User: I have a nanobody and its target, an ACB domain-containing protein from Pleosporales.

Target: MPSAKFEEVYKKTREIKTGPSNDDLLNLYAYAKVAQGEDIEKAPKPGMMDFTGKAKRKRWQEVVDANTSQADAEKKYIELGESLIKTHLK

Starting nanobody: QLQLVESGGGLVQAGGSMRLSCAASRNVYKDIVGWHRQAPGKQRELVAKIIREETAYADSVKGRFTISRDNTKNTVYLQMNSLKVEDTAVYYCAARGLMFEPYYWGQGTQVTVSS

Predicted structure:
């Protein structure tokens, strides 16, 4: 179960409308999936024309392949998320 | 925040070739950049798109059109070969962030293919 701190940061990062780089957003996505305990093997696979979906799944797989625990993914999400909130959330 | 300016359109005979250019106001290598077209009375349709080194094409143009880029000029190209009268349309350059909406659109450039 993700911590209260994770849920707070997760909610705030979703309020950011523009500004973060694509790489930062892909990292947030992948860290959230692992922190939330999502099983990449059960996720729908993106179509060949779905550039966004393919990039998302690729980053998620990389975080899984690095043996990132749920706790570590949570920590990484909070660190990146707080940085992005400070920079981009008005 | 992102401006796109198309050029290269005009009149061309069927069977001919034409290259469209889309100049972007910033680097768009990591963005989805695409060419769309709209013929009179028809819906706007995707023709081709590119992000990094990955490309995708509509079935109607595969083998005839090639999307490419020159990152030193922040420019995306559409090389159109073996042009047909049915390729006649206004061609629009569009870009979006990989993760963000909305789209940014150019003003369009007319391509007219005559027999």
């Amino acid at each position: 179960m993700p911590s209260a701190k994770f849920e707070e940061v997760y909610k705030k990062t979703r309020e950011i409308k523009t500004g973060p780089s694509n790489d930062d957003l892909l990292n947030l996505y992948a860290y959230a999936k692992v922190a939330q305990g999502e099983d990449i093997e059960k996720a729908p696979k993106p179509g060949m024309m779905d550039f966004t979906g393919k990039a998302k799944r690729k980053r998620w797989q990389e975080v899984v392949d690095a043996n990132t625990s749920q706790a570590d993914a949570e920590k990484k999400y909070i660190e990146l998320g707080e940085s992005l909130i400070k920079t981009h959330l008005k | 925040q992102l401006q796109l300016v198309e050029s290269g359109g005009g009149l061309v005979q069927a069977g001919g070739s034409m290259r469209l250019s889309c100049a972007a106001s910033r680097n768009v290598y990591k963005d989805i950049v695409g060419w769309h077209r709209q013929a009179p009375g028809k819906q706007r349709e995707l023709v081709a798109k590119i992000i990094r080194e990955e490309t995708a094409y509509a079935d109607s143009v595969k083998g005839r059109f090639t999307i490419s880029r020159d990152n030193t000029k922040n420019t995306v190209y559409l090389q159109m070969n073996s042009l047909k009268v049915e390729d006649t349309a206004v061609y629009y350059c569009a870009a979006r962030g990989l993760m963000f909406e909305p789209y940014y659109w150019g003003q369009g450039t007319q391509v007219t293919v005559s027999s």

How does it sit?

Advisor: The structures and outcomes here are all predictions, not measurements. Numbering runs sequentially along each chain, without an antibody scheme.

The binder's Ile32 in CDR1 and Lys49, Ile51, Glu54 and Ala56 in CDR2 gather around target Phe51, with Lys49 and Ala56 also meeting target Met49. In CDR3, Leu98 and Met99 lie against the target's helices, while Phe100 reaches its loop at Thr18 and Pro20. Salt bridges join binder Glu54 to target Lys54, and binder Lys30 and Arg52 to target Asp23.

User: The first candidate combines E54R and L98N. Besides its salt bridge, Glu54 touches target Phe51. Leu98 contacts target Asn22, Leu26, Phe51, Thr52 and Ala55, and its backbone hydrogen-bonds to Asn22 and Thr52. Which direction does binding move?

Advisor: Downward, in the prediction, and no reliable pose emerges. Arginine may repel target Lys54, and asparagine may be too polar for leucine's site, but the effects can't be separated.

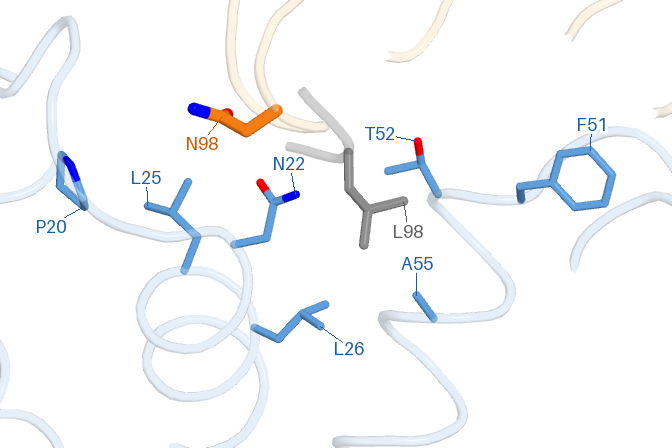
L98N near target Asn22, Leu26 and Phe51, with the old side chain gray, the new one orange and target residues blue. Here and below, any dashes link polar atoms that lie close in one sampled model; the text counts only contacts that most of the models share.

User: Does E54S alone, replacing the partner of target Lys54, strengthen or weaken the complex?

Advisor: It is predicted to weaken it, leaving the binder's placement uncertain. Serine is short and neutral, so the salt bridge is probably missed.

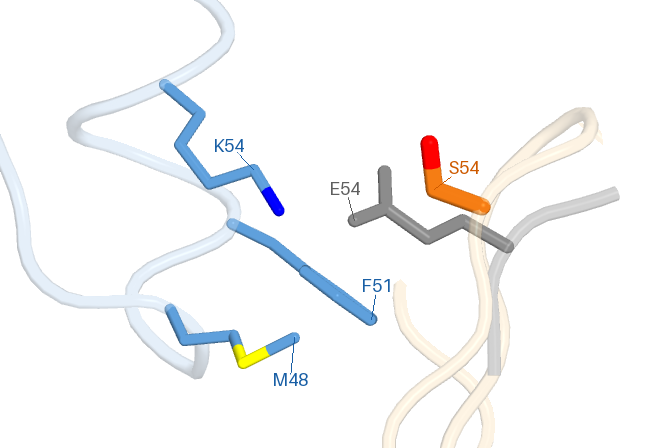
E54S beside target Phe51 and Lys54.

User: Met99 rests against target Asn22, Leu25, Leu26 and Lys56. Does M99T enhance affinity over the starting design?

Advisor: No, predicted affinity is diminished. There is no dependable structure, but short, branched threonine plausibly can't reach the leucines as methionine does.

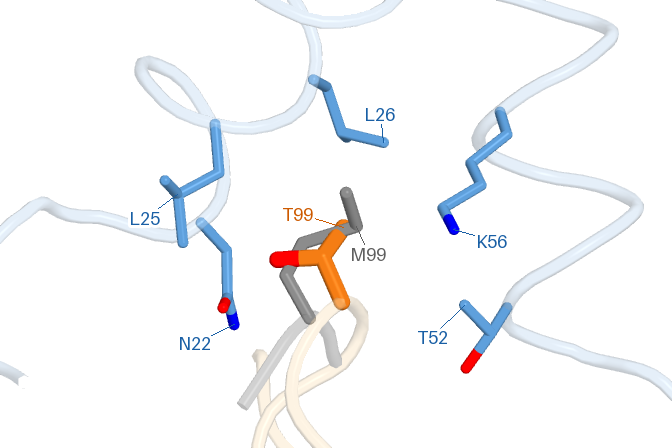
M99T beside target Leu25, Leu26 and Lys56.

User: E54Y puts a ring where glutamate meets target Phe51 and Lys54. Does it leave binding intact?

Advisor: No, it impairs modelled binding, and the pose is unresolved. An aromatic ring apparently doesn't make up for the negative charge.

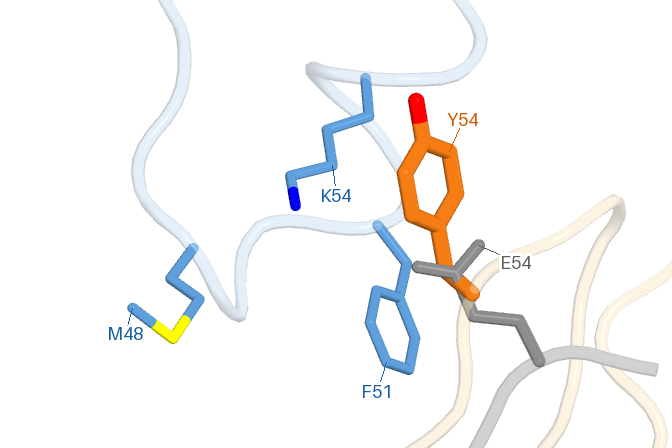
E54Y beside target Phe51 and Lys54.

User: Lys30 in CDR1 pairs with target Asp23. With K30Q, would the complex be more or less stable?

Advisor: More stable, as computed, so this becomes the current lead. Gln30 only grazes target Asn22, and binder Leu98 loses its backbone hydrogen bond to that residue. The contacts don't explain the gain, though they suggest this salt bridge is dispensable.

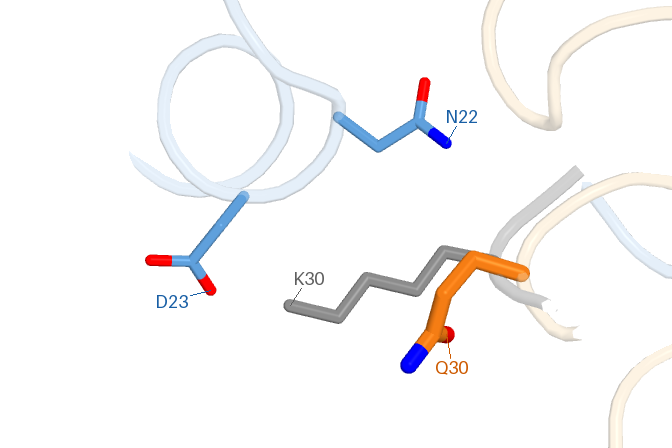
K30Q beside target Asn22 and Asp23.

User: With Gln30 in place, Glu54 still meets target Phe51 and Lys54. Claim: an E54S candidate and the current lead bind about equally. True or false?

Advisor: False; it is predicted to bind far worse, with no settled pose. This again points to the charge pair with target Lys54.

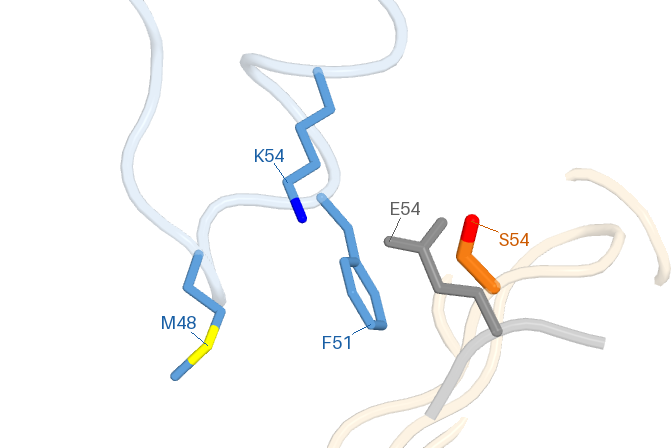
E54S in the Gln30 design, near target Phe51 and Lys54.

User: Gly97 in CDR3 has no consistent target contact. Which way does binding go with G97D?

Advisor: Sharply downward, by prediction, and the binder can't be placed reliably. Glycine may permit a backbone shape that positions binder Leu98 and Met99, or there may be no room for a charged side chain.

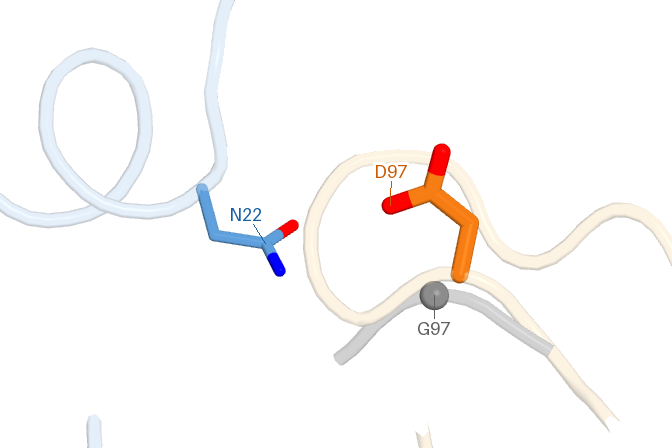
G97D laid onto the earlier design's pose, near target Asn22.

User: In CDR2, Ile51 touches target Phe51, while Arg52 by now has no lasting contact. Do I51F and R52E together strengthen or weaken the complex?

Advisor: They greatly strengthen the modelled complex, and both join the current lead. The binder's new Phe51 lies against target Phe51, Glu52 has no regular partner, and Gln30 gains a hydrogen bond to target Asn22. Ring-to-ring packing may help, as may the charge reversal, but neither swap is isolated.

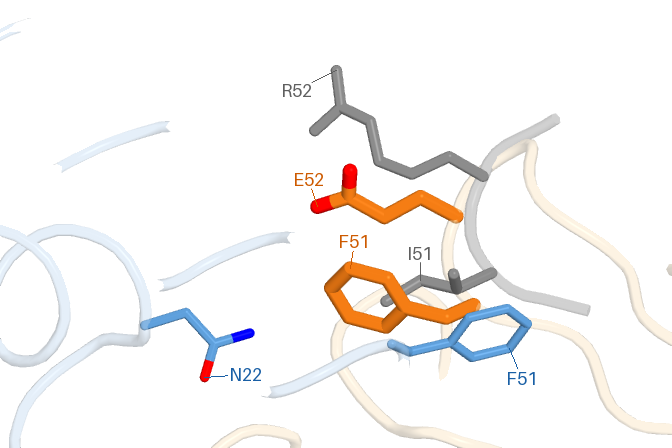
I51F and R52E with target Asn22 and Phe51.

User: In CDR3, Phe100 now just brushes target Lys56, and Tyr103 makes no sustained contact. Does F100Y with Y103L enhance affinity over the current lead?

Advisor: Yes, expected affinity is enhanced, and both are kept. Tyr100 nestles against target Thr18 and Leu25 and hydrogen-bonds to the backbone of Pro20. Leu103 stays unengaged, and Gln30 loses its bond to target Asn22. The new hydroxyl plausibly anchors the ring, although Y103L may contribute.

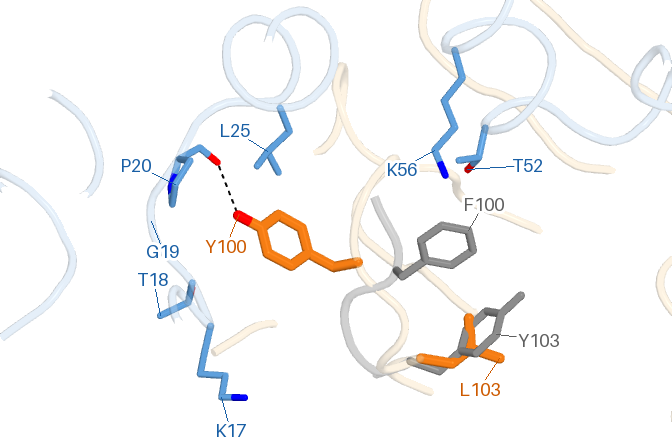
F100Y and Y103L with target Thr18, Pro20 and Leu25.

User: Glu54 still pairs with target Lys54, and Leu98 sits among target Asn22, Phe51, Thr52 and Ala55. Do E54L and L98F leave binding intact?

Advisor: No, they severely impair predicted binding, and no trustworthy pose remains. Lost charge, crowding by the larger ring, or both could be responsible.

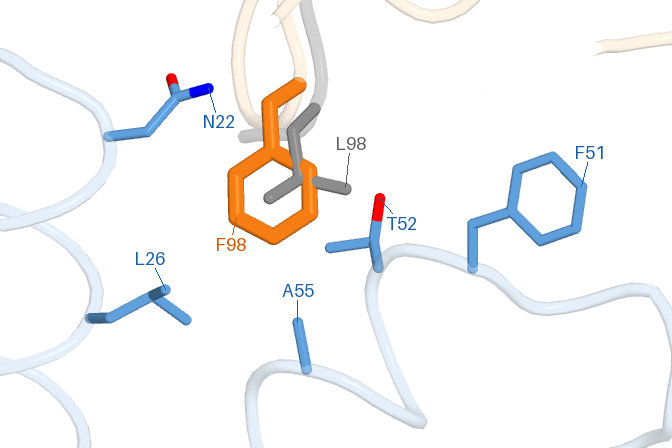
L98F among target Asn22, Phe51, Thr52 and Ala55.

User: Arg96 in CDR3 hydrogen-bonds to target Thr52, and Glu54 has its salt bridge. If E54W and R96Y went in, would the complex be more or less stable?

Advisor: Much less stable, as modelled. Trp54 leans on target Phe51, Lys54 and Ala55, and Met99 picks up target Asn22, but Tyr96 holds no steady contact. The added packing seems a poor trade for the salt bridge and hydrogen bond, though each swap's share is unknown.

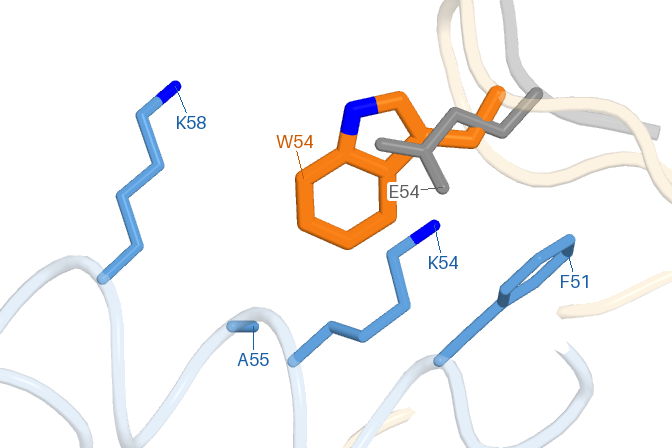
E54W beside target Phe51, Lys54 and Ala55.

User: Tyr100 engages target Thr18, Leu25 and the Pro20 backbone. Claim: the Y100M candidate binds about as well as the current lead. True or false?

Advisor: False; its computed binding is worse. Met100 finds no stable contact, and binder Arg96 loses its bond to target Thr52. A flexible chain with neither ring nor hydroxyl probably can't hold this target loop.

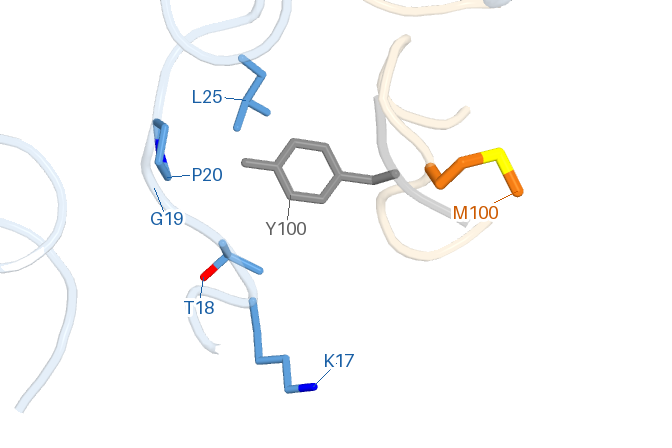
Y100M near target Thr18, Pro20 and Leu25.

User: Ile32 in CDR1 presses against target Phe51. Where does I32M take binding?

Advisor: Steeply downward, in the prediction. Met32 still touches that ring and Met99 gains target Asn22, but binder Leu46, Arg96 and Leu98 lose their links to target Met49, Thr52 and Asn22, respectively. The longer, unbranched side chain may shift how the whole binder sits.

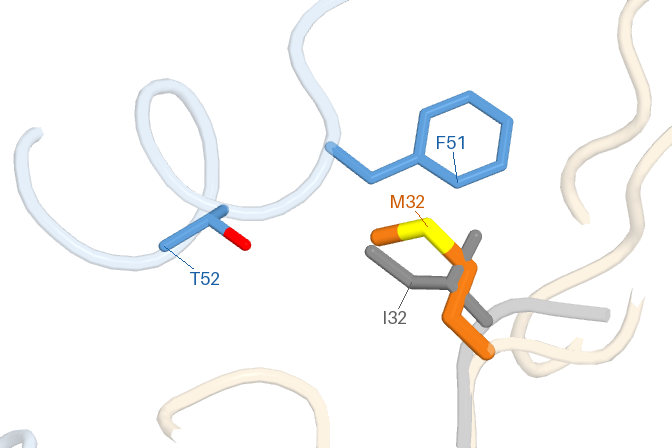
I32M beside target Phe51 and Thr52.

User: In CDR2, Ile50 skims target Phe51, while the binder's own Phe51 rests against it. Do I50W and F51L strengthen or weaken the complex?

Advisor: They are predicted to weaken it greatly. Trp50 still only skims the ring and Leu51 keeps contact, but binder Leu98 comes away from it, while Met99 gains target Asn22. Tryptophan's bulk might distort CDR2, or leucine might cover the ring less well.

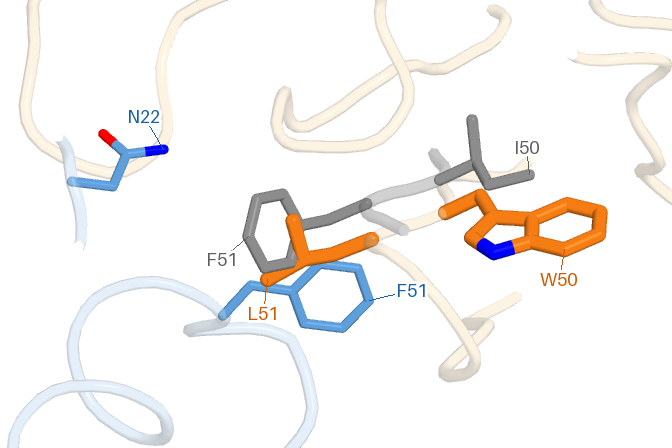
The binder swaps F51L and I50W with target Asn22 and Phe51.

User: Leu98 fits against target Asn22, Phe51, Thr52 and Ala55. Does L98Y alone improve affinity over the current lead?

Advisor: No, modelled affinity is greatly diminished, with no convincing pose. The site probably suits a medium-sized aliphatic group, which also fits the candidates carrying asparagine or phenylalanine here.

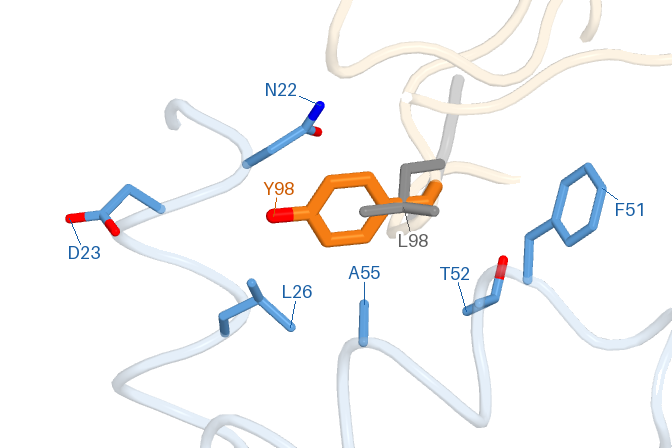
L98Y among target Asn22, Phe51, Thr52 and Ala55.

User: Lys49 in CDR2 lies along target Met49 and Phe51 and hydrogen-bonds to the Met49 backbone. Tyr100 holds target Thr18, Pro20 and Leu25. Does binding stay intact with K49Y and Y100Q?

Advisor: No, it is expected to suffer badly. Tyr49 retains only the packing against target Met49. Gln100 keeps the hydrogen bond to target Pro20 but loses the packing. Each position may need both kinds of contact, though this pair can't show which loss matters more.

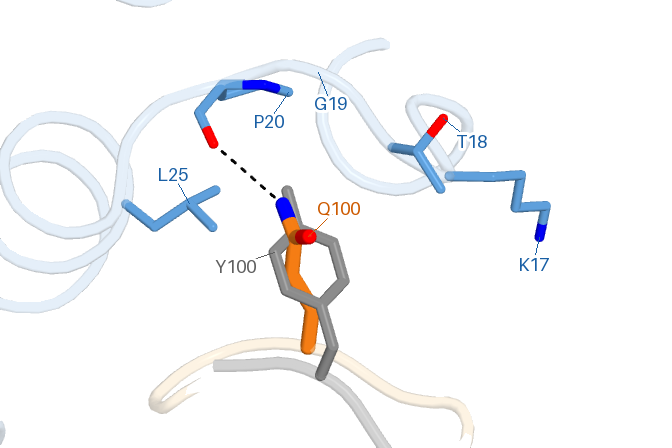
Y100Q near target Thr18, Pro20 and Leu25.

User: Leu98 sits by target Phe51 and Thr52, and Met99 covers target Leu25, Leu26 and Lys56. Would L98Y with M99Q make the complex more or less stable?

Advisor: Far less stable, by prediction, and its geometry is uncertain. L98Y is already very costly alone, so any penalty for polar glutamine beside the leucines is conjecture.

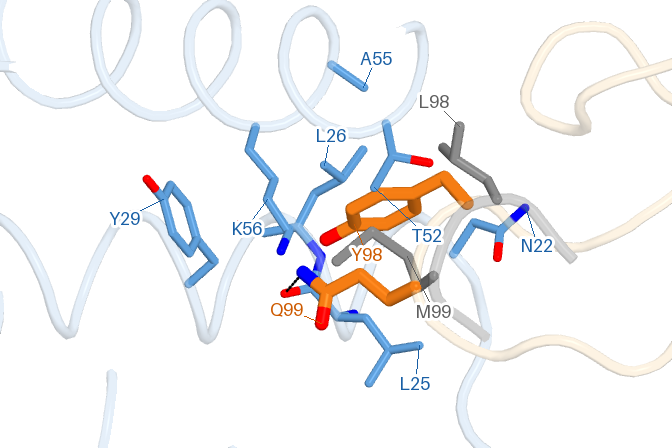
L98Y and M99Q with target Leu25, Leu26, Thr52 and Lys56.

User: M99T changes that same contact with target Leu25, Leu26 and Lys56, this time in the current lead. Claim: the two bind about equally. True or false?

Advisor: False; the candidate's predicted binding is far worse. Thr99 makes only glancing contact with those residues and target Thr52, and binder Leu98 parts from target Phe51. This supports the idea that methionine's reach matters.

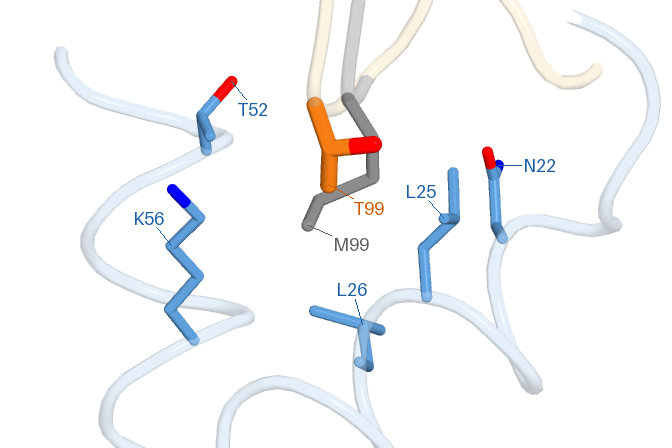
M99T near target Leu25, Leu26, Thr52 and Lys56.

User: Pro102 in CDR3 has no persistent target contact. Which direction does binding move with P102K?

Advisor: Upward, as computed, and the swap is kept. Lys102 has no persistent contact either, so the interface offers no direct explanation. Altered loop flexibility or overall charge might be involved.

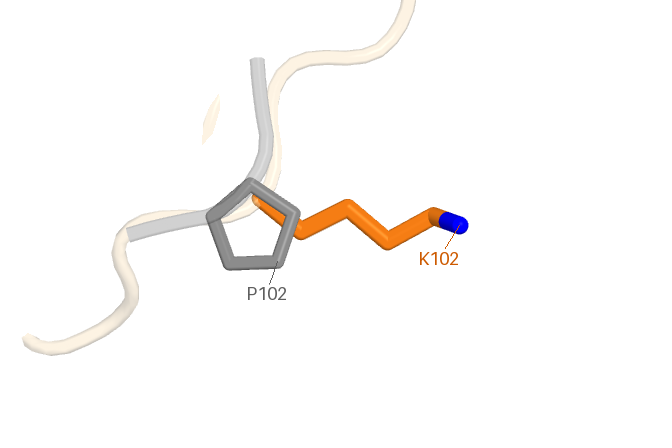
P102K, with no target residue close enough to be drawn.

User: Which design comes out best overall?

Advisor: The one carrying K30Q, I51F, R52E, F100Y, P102K and Y103L. It is predicted to bind far better than the start, and its interface is modelled with confidence.

Final nanobody: QLQLVESGGGLVQAGGSMRLSCAASRNVYQDIVGWHRQAPGKQRELVAKIFEEETAYADSVKGRFTISRDNTKNTVYLQMNSLKVEDTAVYYCAARGLMYEKLYWGQGTQVTVSS

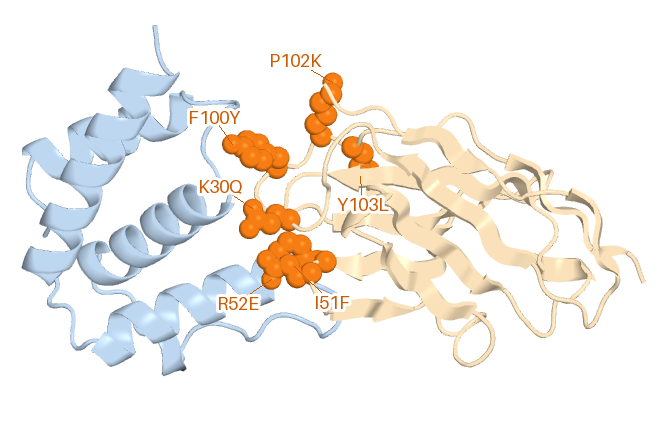
The whole final complex, with the target pale blue, the binder pale orange and side chains that differ from the start as orange spheres.

User: What does this target want from a binder?

Advisor: The predictions favor a close, largely hydrophobic fit around target Phe51, supplied by the binder's branched Ile32, aromatic Phe51, small Ala56 and aliphatic Leu98. Beside it, a long nonpolar side chain, binder Met99, spans target Leu25, Leu26 and Lys56.

They also favor side chains that combine packing with a polar bond. Binder Glu54 touches target Phe51 and pairs with target Lys54. Binder Lys49 lies along target Met49 and bonds to its backbone. Tyr100 covers target Thr18 and Leu25 while bonding, in the final model, to the backbone of Gly19 and Pro20. Binder Arg96 and the Leu98 backbone hold target Thr52, and the Gln30 backbone holds target Asn22. Salt bridges to target Asp23 appear unnecessary.

In the binder, the predictions argue against removing the negative charge at 54, putting tyrosine at 98, shortening 99 to threonine, or using methionine at 32 or 100. The case for keeping Lys49, Ile50 and Arg96 is less certain, since they change only alongside other swaps. Positions without target contacts need care too: lysine is favored over proline at 102, but aspartate in place of Gly97 is strongly disfavored.